The binder covered a largely helical, polar surface of the arginine repressor from Clostridia, where arginines and a lysine lay among glutamines, threonines and a few hydrophobic side chains.

Target sequence: MKSKRQQEILRLIAKYDIDTQEELRAKLAENGFNATQATVSRDMRDLKIIKSSGSDGRYKYVFQEPVNDAKLQTRYAKVLREAVKAVDVAIQLVVVNVYMGMAGAAAVAIDSLALEGVVGSIAGEDTLIVITKDNVSAERVCSFIKEAIK

Starting minibinder, 70 residues: SNTIRKYRLTITVTLKNGKEFVEILVLEADAKSDTMEDLETAAGFYAQDFAQRVEKEGEVKSVIRILEKL

At the start, the binder's second strand ran past target Thr36, Gln37 and Ala38. Its helix and the preceding loop set acidic side chains against target Arg42, Arg45 and Lys51, and aromatic rings around target Gln21. All structures and shifts in binding described here came from computation, and none was measured.

The first variant changed binder Leu27 to Met in the second strand and Tyr46 to Leu in the helix. Both old residues lay against target Gln37, and Tyr46 also contacted target Gln21 and hydrogen-bonded to Glu22. For this pair, the predicted binding verdict was strongly unfavorable. No reliable pose emerged. Losing the tyrosine's ring and hydroxyl was a plausible cause, though the mutations were not separated.

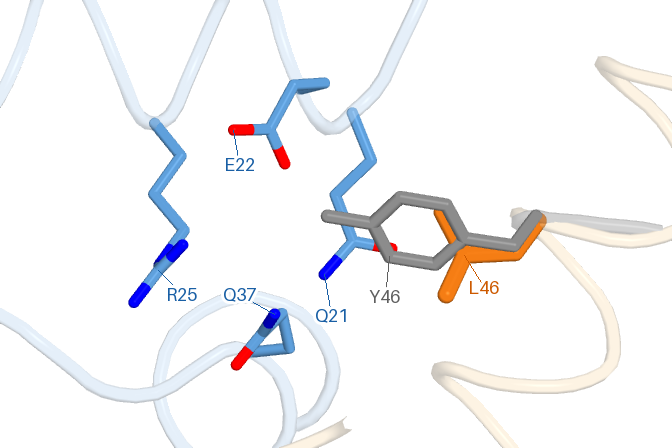
Tyr46 to Leu, overlaid on the parent's pose near target Gln21, Glu22 and Gln37, with the old side chain gray, the new one orange and target residues blue. Only one of the repeated predictions is pictured each time, with dashes for its possible hydrogen bonds; a bond that most other predictions lack is treated as absent in the text.

Two helix mutations followed, Gln48 to Glu and Arg53 to Lys. Gln48 had only grazed target Lys51, and Arg53 had no lasting contact. Carrying both, the binder was predicted to attach more firmly, and this variant became the parent. Neither new side chain held a steady contact, so the interface offered no direct explanation.

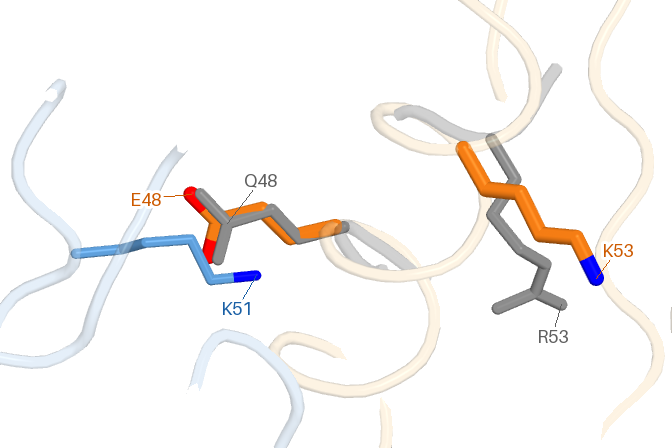
Gln48 to Glu and Arg53 to Lys, with target Lys51.

Also in the helix, Glu40 to Gln was paired with Gln52 to Asp. Glu40 had no stable partner, while Gln52 hydrogen-bonded to target Lys51 and rested on Tyr59. The pair seemed to enhance modelled affinity and was kept. Asp52 stayed on target Tyr59 and formed salt bridges with Lys51 and Arg75. Gln40 brushed target Gly101, Gly104 and Glu125, and binder Thr41 settled against target Arg45. A carboxylate between basic side chains was the likeliest benefit, although Gln40 may have contributed.

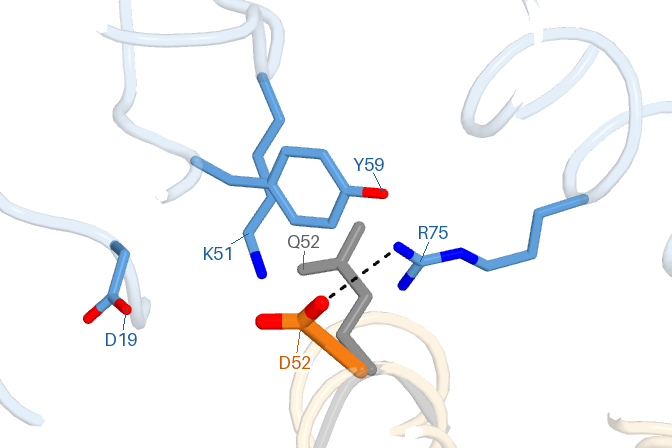
Gln52 to Asp among target Lys51, Tyr59 and Arg75, with the parent overlaid on the new pose.

Leu27 to Met was then combined with Glu37 to Arg in the helix. Leu27 had leaned on target Gln37, and Glu37 had a salt bridge to target Arg45. The computed verdict on binding was unfavorable, and the parent stayed. Met27 preserved the leucine's contact, whereas Arg37 put a positive charge against target Arg45. Turning attraction into repulsion probably explained the decline.

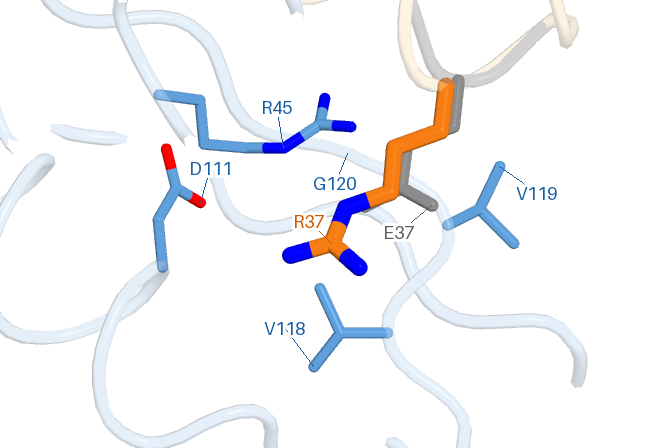
Glu37 to Arg near target Arg45 and Asp111, with the parent overlaid on the new pose.

In the third strand, Ser62 to Asp replaced a residue in glancing contact with target Glu82. With this mutation, the binder was expected to hold less firmly. Asp62 found no steady partner, and binder Thr41 lost its packing against target Arg45. A new acid may have been unwelcome so near the target's glutamate.

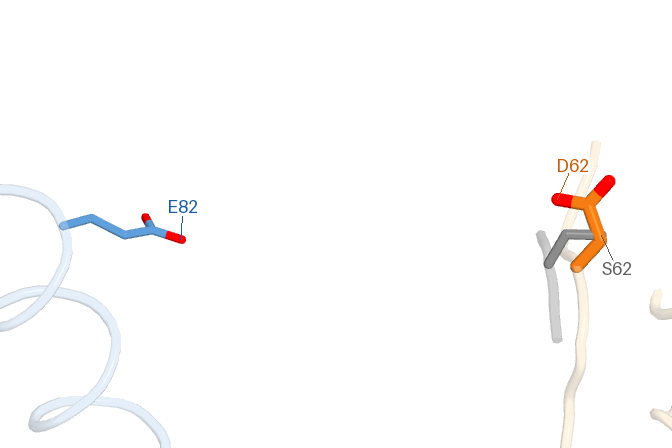
Ser62 to Asp, with target Glu82.

The next variant carried Leu39 to Phe and Asp52 to Tyr, both in the helix. Leu39 had skimmed target Ala38, while Asp52 bridged target Lys51 and Arg75. Together they appeared to diminish predicted affinity sharply. The pose moved, and Phe39 remained a marginal contact. Tyr52 lay against target Lys51 and Tyr59 without the salt bridges, suggesting that ring packing was a poor substitute for charge there.

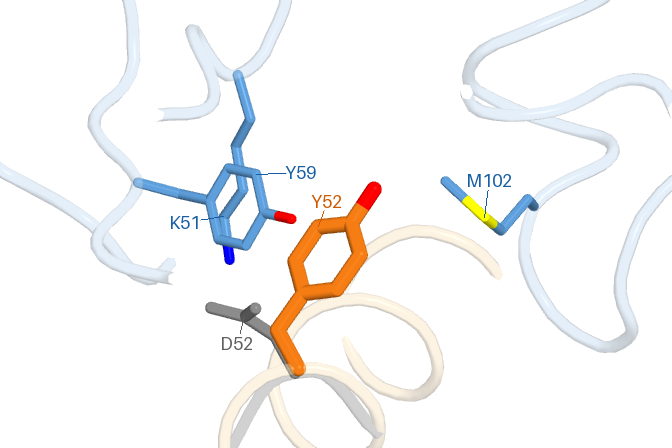
Asp52 to Tyr near target Lys51, Tyr59 and Met102, with the parent overlaid on the new pose.

Glu28 to Gln and Asp30 to Thr altered the second strand. Glu28 had a salt bridge to target Arg25, lay against Thr36 and made backbone hydrogen bonds with Gln37 and Ala38; Asp30 scarcely reached target Thr36. Here the predicted verdict was heavily unfavorable. Gln28 kept the backbone bonds but not the salt bridge, and Thr30 stayed peripheral. The binder shifted, and its Glu37 lost the bridge to target Arg45. The missing negative charge was a likely cause.

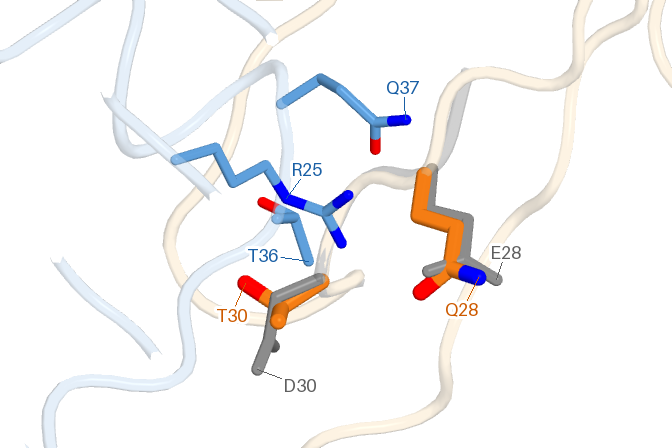
Glu28 to Gln and Asp30 to Thr, with target Arg25, Thr36 and Gln37.

Arg65 to Ala shortened a third-strand residue that had lightly touched target Met100, Met102 and Ala105. Carrying it, the binder was modelled as attaching more firmly, and it became the parent. Ala65 formed a backbone-to-backbone hydrogen bond with target Met100. Binder Ala47 now met target Met102, and binder Glu48 met target Val79, though close to the like charge of Glu82. Backbone bonds from binder Asp38 and Ala42 to target Ser41 were lost. Removing a long, charged side chain probably let the strand approach this nonpolar patch.

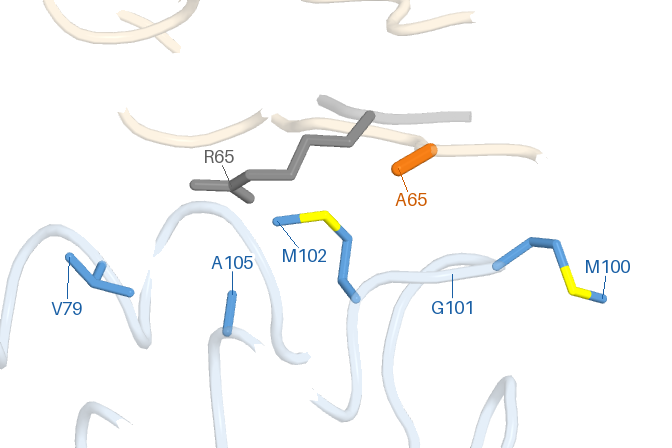
Arg65 to Ala, with target Val79, Met100, Met102 and Ala105.

Glu28 to Arg came with Ala65 to Ile, changing the partners of target Arg25 and Met100, respectively. These mutations seemed to cut computed affinity severely. Arg28 retained its backbone bonds but could not pair with target Arg25. Ile65 lost the bond to target Met100, and binder Ala47 and Glu48 left target Met102 and Val79, with Glu48 moving to target Lys51 and Tyr76. Charge reversal, branched bulk or both could have been responsible.

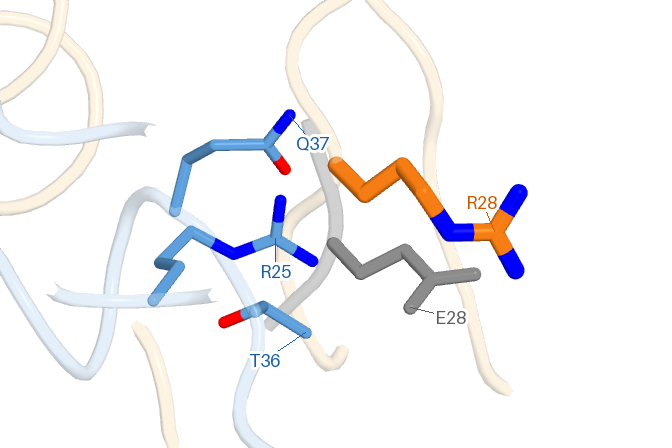
Glu28 to Arg, with target Arg25, Thr36 and Gln37.

Val26 to Thr and Ala65 to Ser added hydroxyls at strand positions whose backbones bonded to target Gln37 and Met100, respectively. The predicted binding verdict was about neutral, and the parent was retained. Both bonds survived, and Ser65 added one to the backbone of target Gly101. Serine seemed small enough to fit, but its new bond may only have repaid the cost of shedding water.

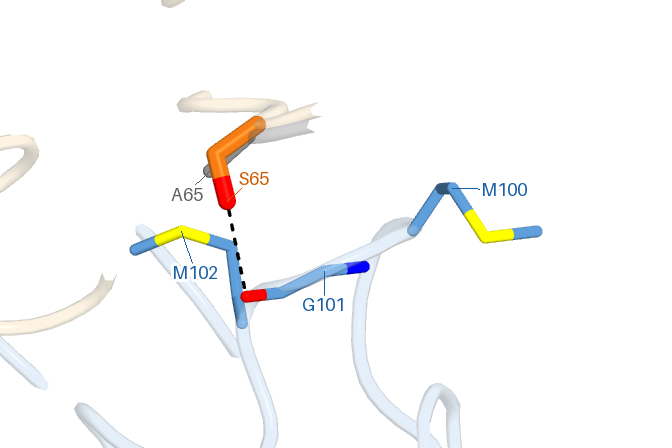
Ala65 to Ser, with target Met100, Gly101 and Met102.

Ala42 to Glu in the helix was tried with Val63 to Ile in the third strand. Ala42 had sat against target Gln37, while Val63 contacted target Glu82 and Met102 and shared a backbone bond with the former. With both mutations, the binder was expected to attach far less firmly. It could not be placed with confidence. A long, charged side chain in the alanine's snug site was a reasonable suspect, but crowding by isoleucine could not be excluded.

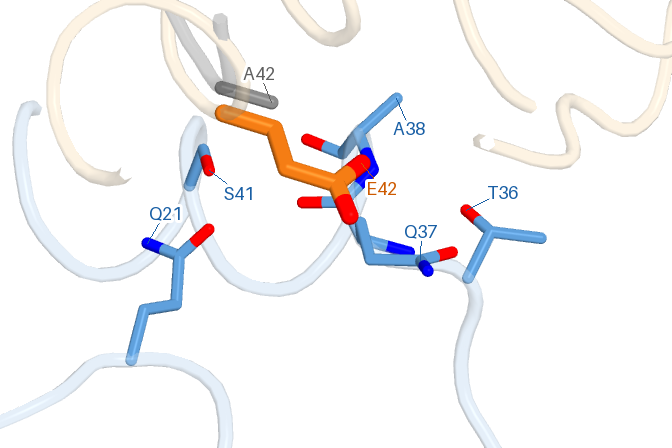
Ala42 to Glu, overlaid on the parent's pose near target Gln37, Ala38 and Ser41.

Glu48 to Gln and Asp49 to Thr neutralized neighboring helix residues. Glu48 had rested on target Val79. Asp49 had touched target Thr20, paired with Lys51 and hydrogen-bonded to Tyr61 and the Gln21 backbone. The change seemed to diminish modelled affinity greatly. In a displaced pose, Gln48 had no stable contact, Thr49 kept only target Thr20, and binder Asp52 lost its bridge to target Lys51. The unraveling of this polar network probably mattered, though neither mutation was tested alone.

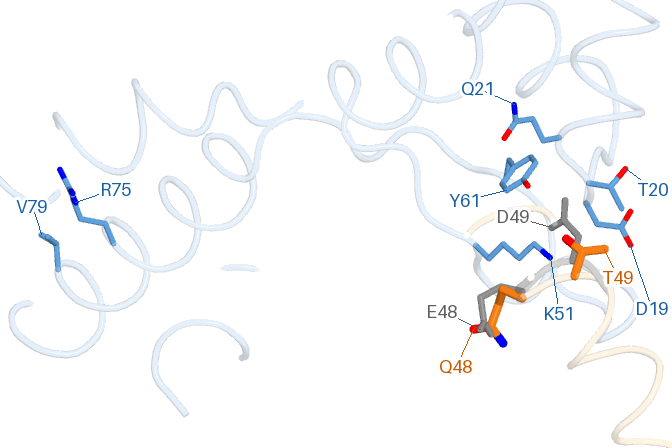
Asp49 to Thr and Glu48 to Gln, with target Thr20, Gln21, Lys51, Tyr61 and Val79.

Elsewhere on the helix, Phe45 to Asp accompanied Glu55 to Gln. Phe45 had nestled among target Gln21, Ser41, Met44 and Val108, and Glu55 had a salt bridge to target Lys78. The computed verdict was strongly unfavorable. Asp45 hydrogen-bonded to target Gln21 and Ser41 but gave up the hydrophobic contacts, Gln55 had no steady partner, and the pose changed. Polar bonds apparently could not replace the ring, though the lost charge at position 55 may have added to the cost.

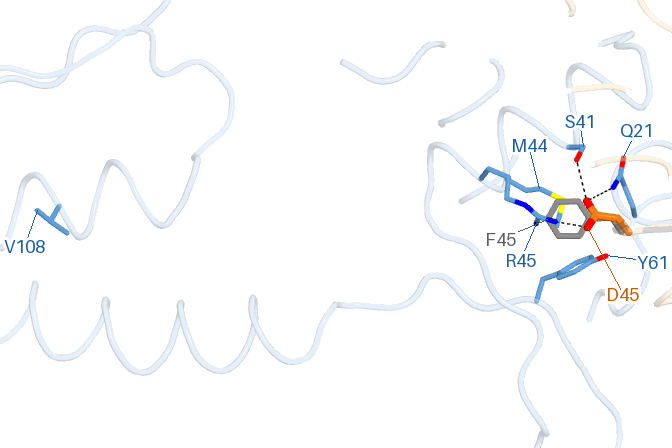
Phe45 to Asp, with target Gln21, Ser41, Met44 and Val108.

Ala29 to Leu and Ile64 to Thr changed the second and third strands. Ala29 had grazed target Thr36 and Ala38, and Ile64 had pressed against target Tyr99 and Met100. Carrying these, the binder was predicted to hold more firmly, and both were carried forward. Neither new residue made more than light contact. However, binder Ile66 now lay on target Met100, and binder Asp38 and Ala42 regained their backbone bonds to target Ser41. The benefit may have come indirectly, through better seating.

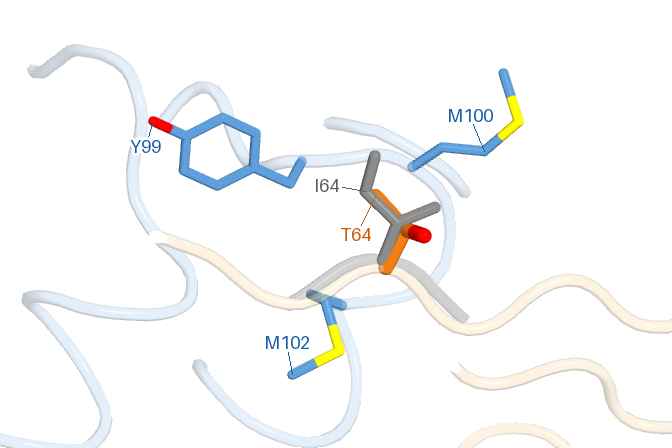
Ile64 to Thr, with target Tyr99, Met100 and Met102.

Glu28 to Leu, made alone, replaced the acidic partner of target Arg25. It appeared to lower predicted affinity steeply. Leu28 kept the backbone bonds and the packing against target Thr36, but the salt bridge vanished. Binder Gln40 also lost a hydrogen bond to target Gly124, and binder Ile66 left target Met100. Alongside the glutamine and arginine variants, this pointed to a need for negative charge at position 28.

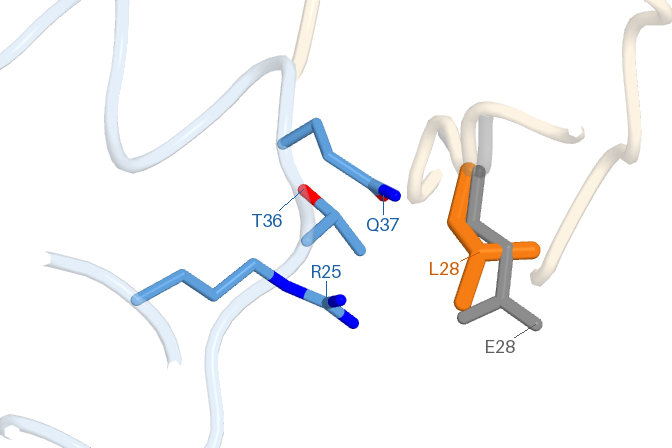
Glu28 to Leu, with target Arg25, Thr36 and Gln37.

Glu55 to Asp shortened a helix residue that both lay against target Lys78 and formed a salt bridge with it. The modelled verdict was roughly neutral, and the parent stayed. Asp55 still touched the lysine but lost the bridge and sat near target Glu82, while binder Ile66 slipped off target Met100. That particular salt bridge therefore seemed dispensable.

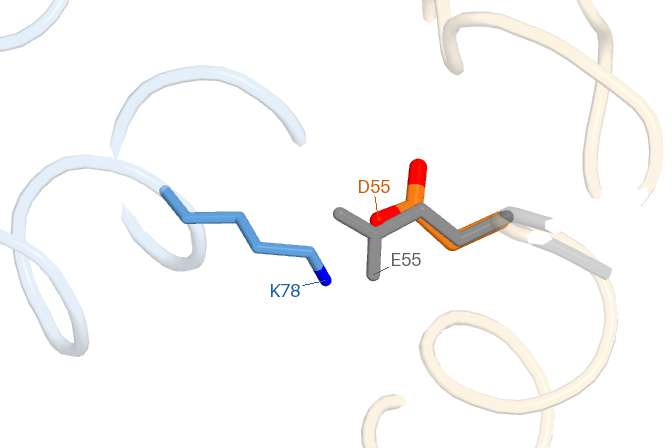
Glu55 to Asp, with target Lys78.

Asp38 to Lys and Asp52 to Ser replaced acids toward opposite ends of the helix. Asp38 had contacted target Ala38 and Ser41 and paired with Arg42, while Asp52 by now bridged target Lys51, Arg75 and Lys78. So altered, the binder was expected to attach much less firmly. No dependable pose was found, but losing charge pairing at both basic sites was a plausible explanation.

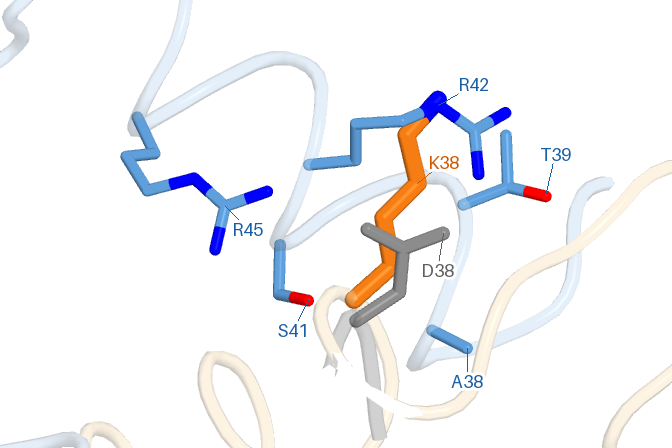
Asp38 to Lys, overlaid on the parent's pose near target Ala38, Ser41, Arg42 and Arg45.

Glu48 to Lys reversed the charge of a helix residue lying on target Val79, close to Glu82. The mutation seemed to diminish computed affinity drastically. Lys48 made no lasting contact, the pose shifted, and binder Gln40, Phe45 and Ala47 lost target Gly124, Val108 and Met102, respectively. Despite the nearby glutamate, the wider surroundings included target Lys51, Arg75 and Lys78, which may have repelled a lysine.

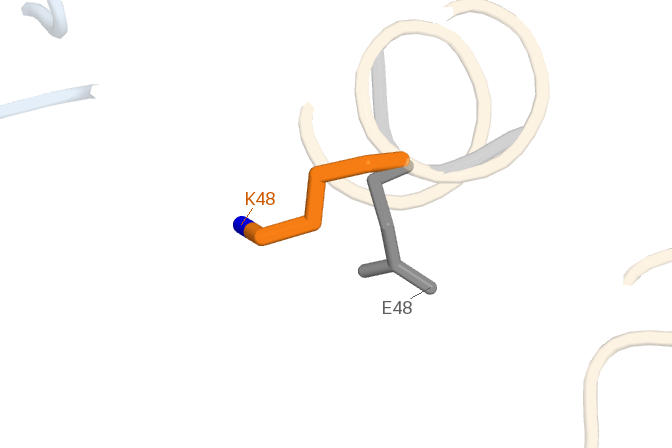
Glu48 to Lys, with the parent overlaid on the new pose and no target residue near enough to draw.

The best design was the parent established by Ala29 to Leu and Ile64 to Thr. It also carried Glu40 to Gln, Gln48 to Glu, Gln52 to Asp, Arg53 to Lys and Arg65 to Ala. It was predicted to bind far better than the starting design, with a confidently modelled interface.

Final sequence: SNTIRKYRLTITVTLKNGKEFVEILVLELDAKSDTMEDLQTAAGFYAEDFADKVEKEGEVKSVTAILEKL

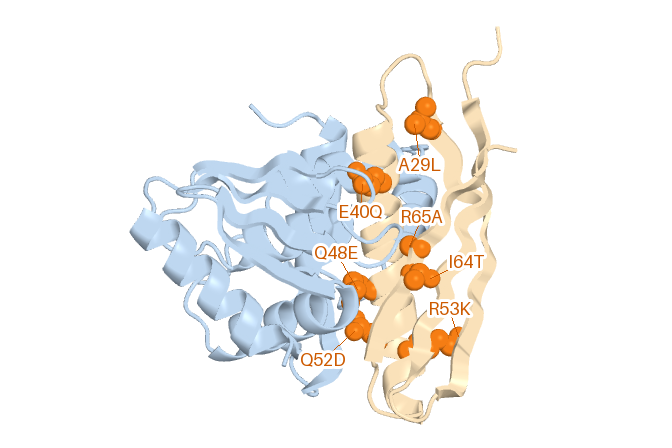
The whole final complex, with the target pale blue, the binder pale orange and side chains that differ from the start as orange spheres.

Overall, the predictions favored an acidic binder face matched to the target's basic residues: Glu28 for target Arg25, Asp34 and Asp38 for target Arg42, Glu37 for target Arg45, Asp49 for target Lys51, and Asp52 for target Lys51, Arg75 and Lys78. Single mutations supported glutamate at binder positions 28 and 48, while the case for the other acids rested on contacts or paired mutations. Between the charged sites, the models favored aromatic rings at binder positions 45 and 46 and a small residue at 42. Alanine or serine at 65 let the binder's backbone pair with target Met100.

The predictions argued against neutralizing or reversing the interface acids, trading the rings for smaller side chains, or adding bulk at binder positions 42 and 65. Negative charge still needed suitable surroundings, since an aspartate at position 62, near target Glu82, weakened predicted binding.